# A minibinder against 8-oxo-dGTP diphosphatase

The target is 8-oxo-dGTP diphosphatase.

Target sequence: MKQILVTAAITEYKGKYLIAQRLPICKNAPLKWEFPGGKVKFGEDARDCLKREIKEELGIEIKVGEIFETTSHILKKQDEDIHIVLLFFKCKLMAGTPKKLQVNNYAWVKKEEFNNFQFINESDLKVIRKIINK

Starting binder: GLDEIFKDPENADLKRYFKIFIRKVKRKGKLPEAMKELSKAKTPEEVEKVMIKAIMKYLDPDDDYDYYDDDDD

In silico complex, binder last:
């Protein structure tokens, strides 16, 4: 049994939210949309991880704030299942414009536009429902 | 070959995917196997399909949460 901790960014700027599209060469959910982030390395602070991942994927600087939501799910594997625990942080854009560094595409979307995108799983949908109900 | 495909600026995204792919299969010790299959690809579409097959064969699902290792650069 394997457990990983994943961070994700809820970055709002001028009433829009940043989402990213997974690469076509991803093993899981290719070309689906998600809130960008990544796996926390051993010994790494979760907020530092999120800053690093967002810089690597999109080339922007963010300020990582409070936890917005947490989720978990099981990712099926041939040898063993992976328990994924997700931390979604509220973030602010501090500098730069997104670039497609490690993502297929990105978008700044309004609350009413989320339905135009195919998201990976229930974790993103739970977060989206929370955003929309505000 | 791959050189000719990647010279075309319309394949810039494919070249970016290829760089990411190479790092992932190299970390798994599967670079020679992956390159053997890629040497057979003649079109951009074939390159992408070969990369996807190698991803499904050699990588684990949690590898999707690993990105570039800046220590290699």
């Amino acid at each position: 049994m394997k457990q990983i901790l994943v961070t994700a960014a809820i970055t709002e700027y001028k009433g829009k939210y940043l989402i990213a599209q997974r690469l076509p060469i991803c093993k899981n959910a290719p070309l689906k949309w998600e809130f960008p982030g990544g796996k926390v390395k051993f010994g790494e602070d979760a907020r530092d991880c999120l800053k690093r991942e967002i810089k690597e994927e999109l080339g922007i600087e963010i300020k990582v704030g409070e936890i917005f939501e947490t989720t978990s799910h099981i990712l099926k594997k041939q040898d063993e299942d992976i328990h994924i625990v997700l931390l979604f942080f509220k973030c602010k854009l501090m500098a730069g414009t997104p670039k497609k560094l490690q993502v297929n595409n990105y978008a700044w979307v309004k609350k009413e536009e989320f339905n135009n995108f195919q998201f990976i799983n229930e974790s993103d949908l739970k977060v989206i429902r929370k955003i929309i109900n505000k | 070959g791959l050189d000719e495909i990647f010279k075309d600026p319309e394949n810039a995204d494919l070249k970016r995917y290829f760089k990411i792919f190479i790092r992932k299969v190299k970390r798994k010790g599967k670079l020679p196997e992956a390159m053997k299959e890629l040497s057979k690809a003649k079109t951009p579409e074939e390159v992408e399909k070969v990369m996807i097959k190698a991803i499904m064969k050699y990588l684990d699902p949690d590898d999707d949460y690993d990105y570039y290792d800046d220590d290699d650069d």

Every structure and outcome here is computed, and none rests on a binding measurement.

## The binder's acidic tail and helix 2

The first candidate changes binder aspartate 62 to glutamate and tyrosine 68 to valine. Asp62, in helix 5, forms salt bridges with the target's Lys2 and Lys39 and touches Ile82, while Tyr68 lies against the target's Gln102. Introduced together, the mutations improve predicted binding, and both are kept. Glu62 trades Lys39 for Lys77, perhaps through its longer reach, and Val68 retains only a backbone hydrogen bond to Gln102. Either could be responsible.

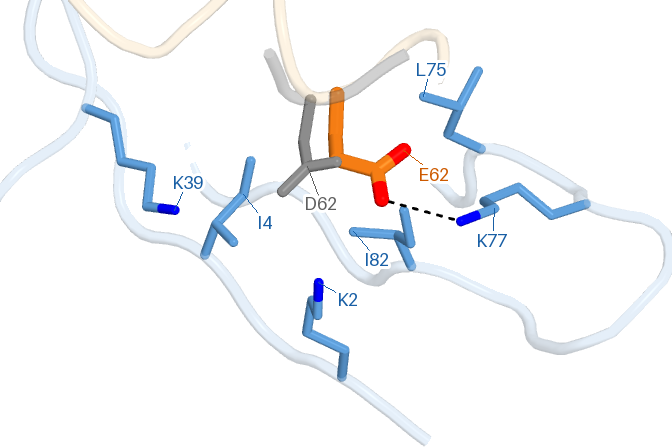
Aspartate 62 to glutamate near target Lys2, Lys39 and Lys77, with the old side chain gray, the new one orange and target residues blue. Each close-up shows one of several predicted models, with close polar atoms joined by dashes; the text goes by what most predictions agree on, which may be fewer bonds.

Next come phenylalanine 21 to alanine and tyrosine 65 to isoleucine. Phe21, in helix 2, grazes the target's Ile25; Tyr65, in helix 5, rests on the target's strand residues Ile4, Val6 and Ile84. The binder bearing both is predicted to engage far less tightly than the best design so far. No reliable binding mode emerges, and either lost ring could be the cause.

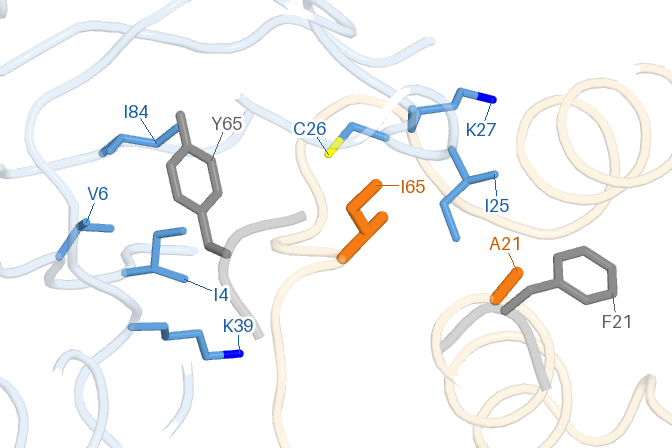
Tyrosine 65 to isoleucine and phenylalanine 21 to alanine, overlaid on the earlier pose near target Ile4, Val6, Ile25 and Ile84.

Arginine 16 to aspartate alters a helix 2 residue that hydrogen-bonds to the target backbone at Lys100 and Val103. Against the target, this variant is predicted to perform far worse. Its placement becomes uncertain. Aspartate might seem a better neighbor for Lys100, but it is short and cannot donate hydrogen bonds to backbone carbonyls, which probably matters more.

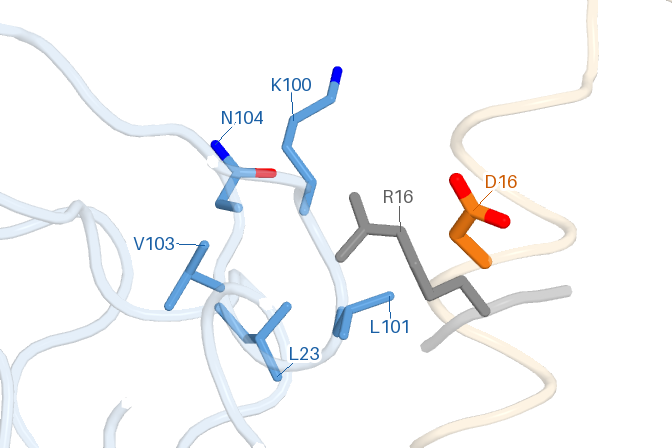
Arginine 16 to aspartate beside target Lys100 and Val103.

In the tail, aspartate 66 to glutamate accompanies tyrosine 67 to serine. Asp66 pairs with the target's Lys39, and Tyr67 leans on the target's helical Glu53 and Glu56. When assessed, this binder outperforms the best design so far in predicted binding, so both mutations carry forward. Glu66 adds packing to its salt bridge, and Ser67 hydrogen-bonds to both glutamates. A small hydroxyl plausibly suits that acidic patch, though the credit cannot be divided.

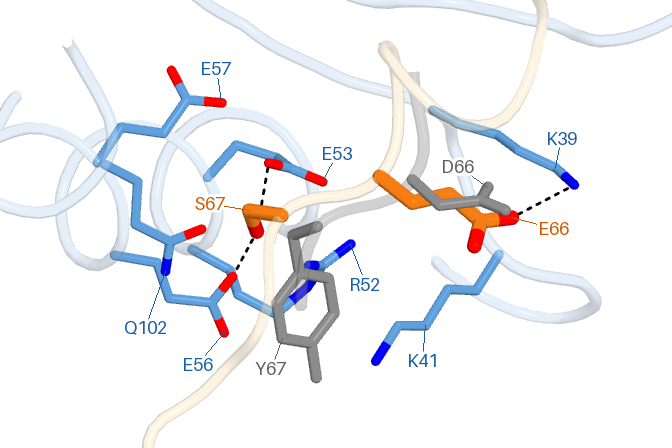
Aspartate 66 to glutamate and tyrosine 67 to serine near target Lys39, Glu53 and Glu56.

Glutamate 62 to methionine replaces the partner of the target's Lys2 and Lys77. This mutation is a setback for predicted binding. Methionine nestles against the target's Lys2, Ile4 and Ile82, but both salt bridges go, as does binder Pro61's backbone hydrogen bond to target Asn28. Charge seems worth more here than added packing.

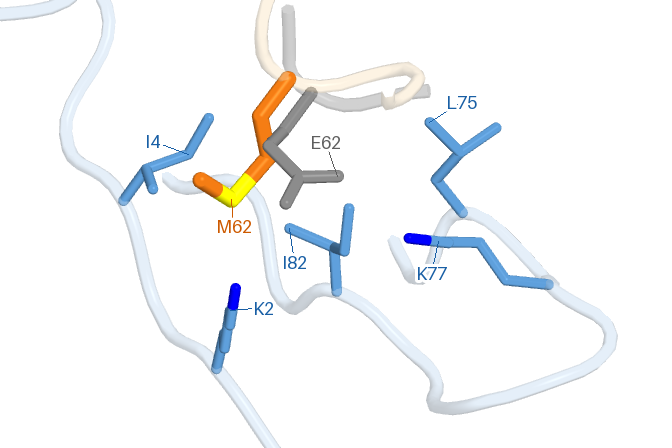
Glutamate 62 to methionine among target Lys2, Ile4, Lys77 and Ile82.

## Along the target's Leu23–Asn28 loop

Isoleucine 55 to lysine is now paired with tyrosine 65 to isoleucine. Ile55, in helix 4, sits against the target's Ile25 and Lys27, and Tyr65 covers the hydrophobic strand patch. The binder bearing this pair is expected to engage far less tightly. Again no dependable pose appears. Suspicion falls on the mutation shared with the second candidate: isoleucine may be too short to replace the Tyr65 ring.

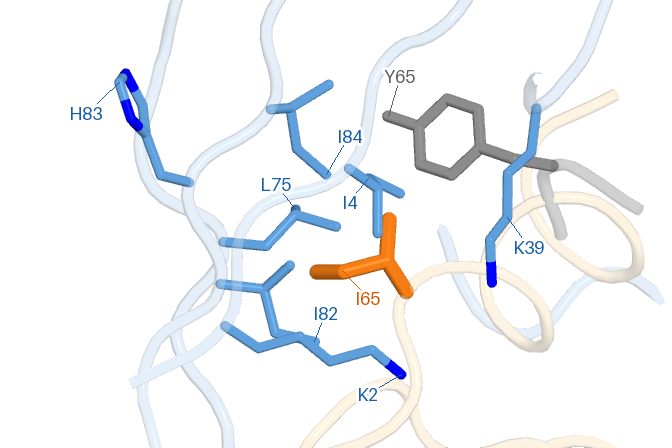
Tyrosine 65 to isoleucine, overlaid on the earlier pose near target Ile4, Lys39 and Ile84.

In helix 2, aspartate 13 to asparagine joins isoleucine 20 to valine. Asp13 only brushes the target's Lys100, whereas Ile20 contacts the target's Leu23, Ile25 and Gln102. The variant is predicted to perform on par with the best design so far, and is not adopted. Both residues keep their partners, so a slightly smaller hydrophobe apparently suffices at 20.

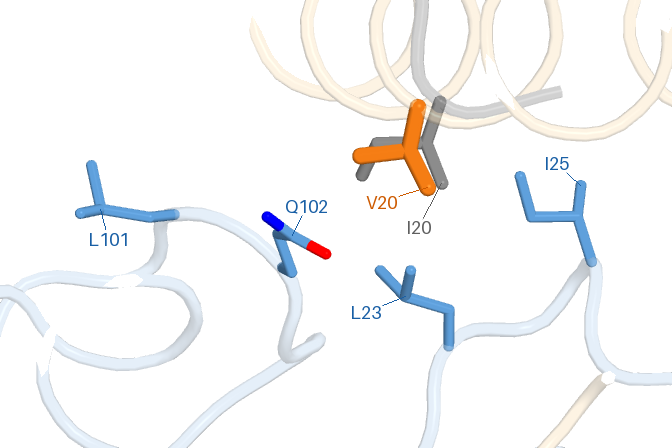
Isoleucine 20 to valine beside target Leu23, Ile25 and Gln102.

Another candidate takes isoleucine 20 to lysine and leucine 59 to phenylalanine. Ile20 faces those same three residues, and the backbone of Leu59, just past helix 4, hydrogen-bonds to the target's Lys27. In prediction, this binder falls far short of the best design so far. Lys20 gains a hydrogen bond to Gln102 and Phe59 keeps its own, but the binder's Pro61 bond to Asn28 and Glu66 packing on Lys39 disappear. A charge beside Leu23 and Ile25 may be costly, or the bulkier ring may disturb the binder.

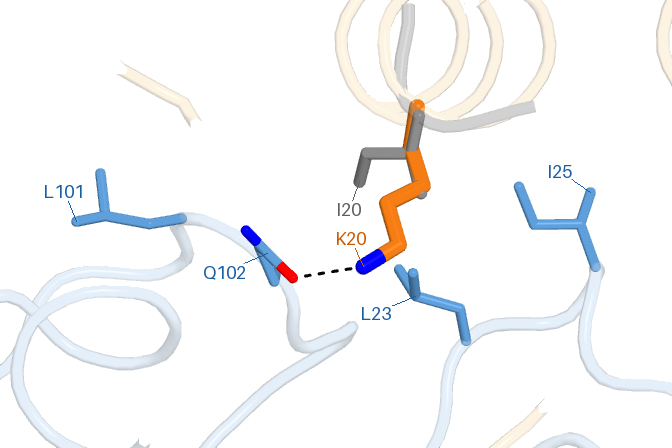
Isoleucine 20 to lysine beside target Leu23, Ile25 and Gln102.

Isoleucine 55 to alanine trims the side chain touching the target's Ile25 and Lys27. Introduced alone, it sets predicted binding back. Alanine reaches only Ile25, and binder Pro61 again loses its bond to target Asn28. A methyl group probably gives this loop too little support.

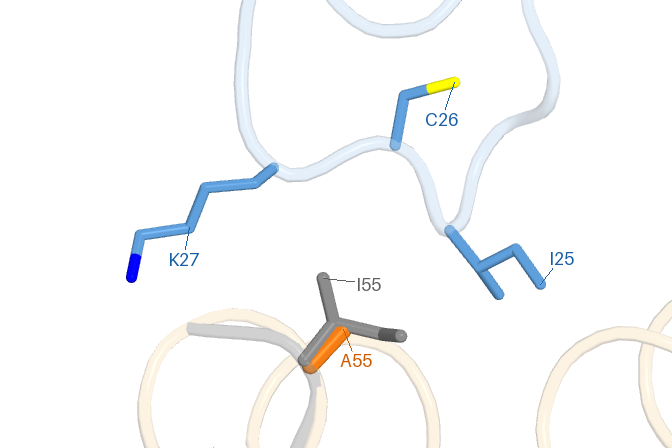
Isoleucine 55 to alanine beside target Ile25 and Lys27.

Isoleucine 55 to lysine returns, now with proline 61 to isoleucine. Ile55 meets the same loop, while Pro61, in helix 5, touches the target's Lys27, Leu75 and Lys77. This binder is predicted to engage about as tightly as the best design so far, which stays. Lys55 hydrogen-bonds to the target backbone at Pro24 and Cys26, and Ile61 picks up target Ile82 as binder Glu62 leaves it. Lysine can thus be accommodated, further implicating position 65 in the earlier pairing.

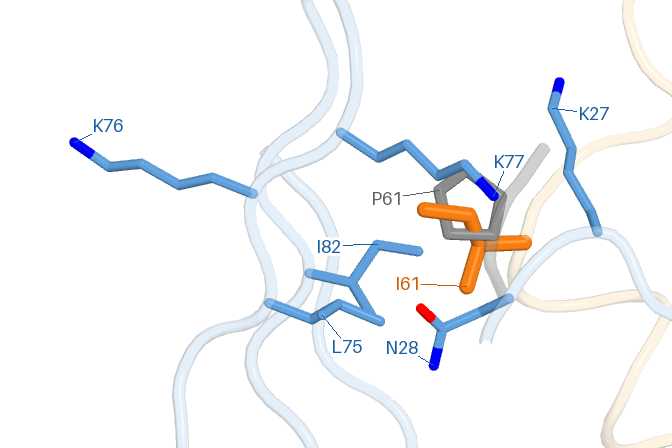
Proline 61 to isoleucine near target Lys27, Leu75, Lys77 and Ile82.

Aspartate 64 to glycine comes with tyrosine 65 to lysine. Asp64 forms a salt bridge with the target's Arg22 and hydrogen-bonds to the backbone of Lys27 and Asn28; Tyr65 occupies the strand patch. Against the target, the variant is predicted to do far worse. No convincing complex forms, plausibly because one mutation removes a polar anchor and the other brings charge to a hydrophobic surface.

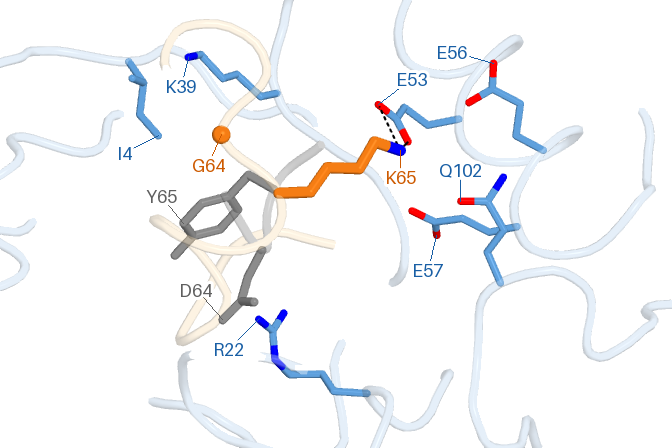
Aspartate 64 to glycine and tyrosine 65 to lysine near target Ile4, Arg22 and Lys39.

## The rim and the target's Lys27 and Lys77

Glutamate 48 to leucine changes a helix 4 residue that just skims the target's Pro24. This binder outperforms the best design so far in predicted binding, and the mutation is kept. Leu48 lightly touches the target's Pro24 and Ile25. A nonpolar side chain may suit them better, but such faint contacts hardly explain the gain.

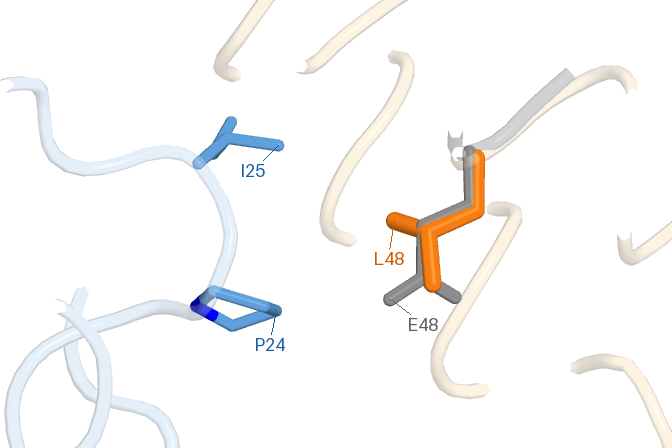
Glutamate 48 to leucine near target Pro24 and Ile25.

Phenylalanine 21 to leucine is combined with proline 61 to valine. Phe21 grazes the target's Ile25, and Pro61 now rests on the target's Lys27 and Leu75. Together they are a large setback for predicted binding. Leu21 remains peripheral, Val61 adds target Asn28 and Ile82, and binder Glu62 switches from Lys77 to Lys39 and leaves Ile82. These shifts offer no clear explanation; Phe21 may help support the binder's fold.

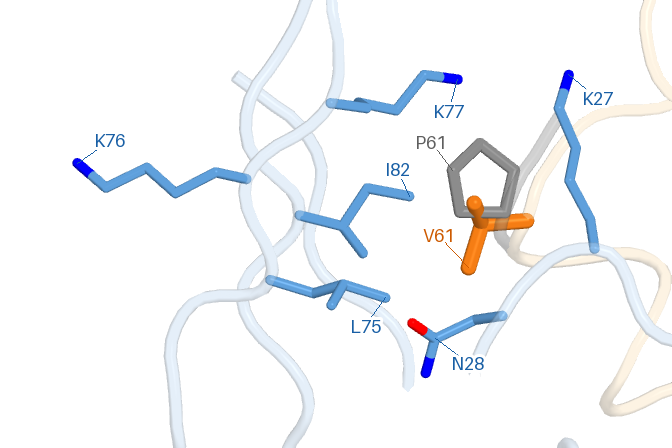
Proline 61 to valine near target Lys27, Asn28, Leu75 and Ile82.

Proline 61 to valine is then paired with isoleucine 55 to serine, both at positions touching the target's Lys27. The binder bearing them is expected to engage about as tightly as the best design so far, which is retained. Ser55 hydrogen-bonds to the target's Ile25 backbone, perhaps offsetting lost packing, and Val61 again broadens its contacts. Binder Glu62 loses its Lys77 salt bridge here too, so the previous drop more likely comes from position 21.

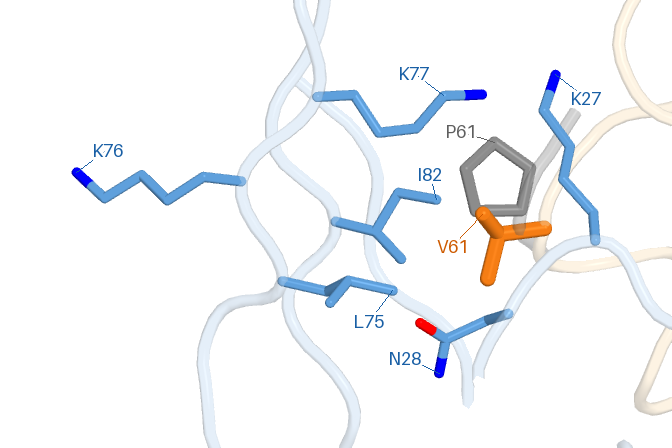
Proline 61 to valine among target Lys27, Leu75, Lys77 and Ile82.

Lysine 42 to glycine affects a binder loop with no persistent target contact. The variant performs on par in prediction and is not kept. Glycine makes no lasting contact either, and although binder Pro61 regains target Lys77, the site seems too remote to matter.

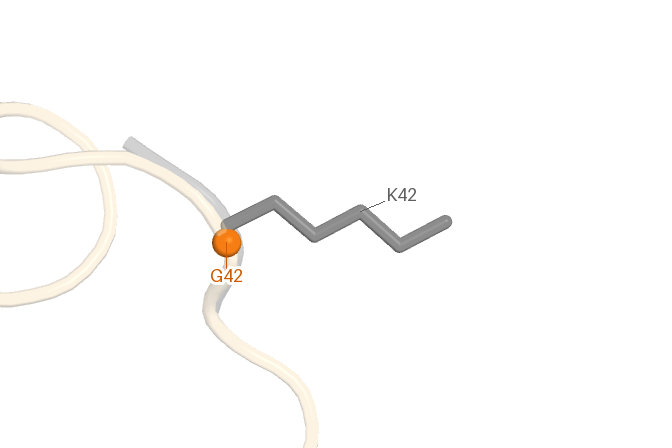
Lysine 42 to glycine, with no target residue close enough to draw.

Methionine 56 to asparagine is tested with aspartate 60 to serine. Met56, in helix 4, packs against the target's Lys27 and bonds to it through the backbone; Asp60 forms a salt bridge with the target's Lys77. This binder is predicted to perform like the best design so far, and neither mutation is kept. Asn56 preserves the backbone bond and Ser60 hydrogen-bonds to Lys77, while new packing by binder Met51 and Pro61 may compensate for what is lost.

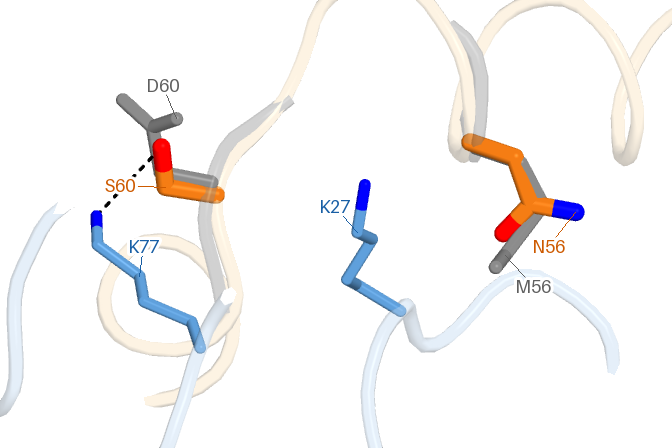
Methionine 56 to asparagine and aspartate 60 to serine near target Lys27 and Lys77.

## What the target wants

The overall best design carries Leu48, Glu62, Glu66, Ser67 and Val68. It has a confidently modelled interface and is predicted to bind far better than the start.

Final binder: GLDEIFKDPENADLKRYFKIFIRKVKRKGKLPEAMKELSKAKTPEEVLKVMIKAIMKYLDPEDDYESVDDDDD

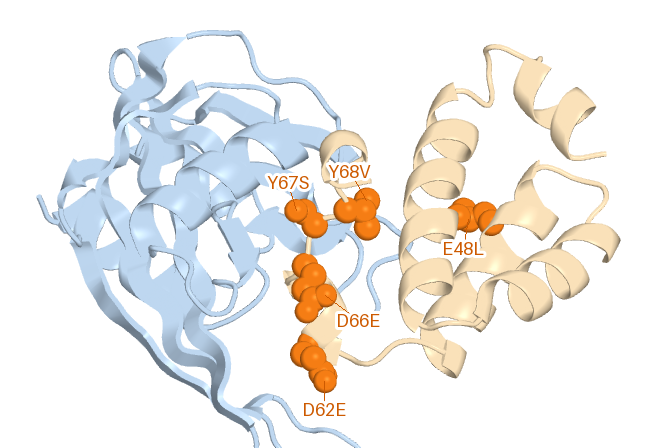
The whole final complex, with the target pale blue, the binder pale orange and side chains that differ from the start as orange spheres.

The predictions favor an acidic stretch anchored by an aromatic ring: binder Tyr65 on the target's Ile4, Val6 and Ile84, with binder Glu62, Asp64 and Glu66 meeting the target's Lys2 and Lys77, Arg22, and Lys39 respectively. Binder Ser67 supplies a hydroxyl to the target's acidic helix, and binder Arg16 holds the target backbone at Lys100 and Val103.

Along the target's Leu23–Asn28 loop, they favor isoleucine or valine at binder position 20, leucine at 48 and isoleucine at 55, though lysine or serine at 55, each bonding to the target backbone, is tolerated alongside a mutation at 61. Binder positions 13, 42, 56 and 60 appear forgiving.

They argue against aspartate at 16, methionine in place of the acid at 62, and alanine at 55. Replacing Tyr65, Asp64 or Phe21, or placing lysine at 20 or phenylalanine at 59, also looks risky, although each was tested only with another mutation.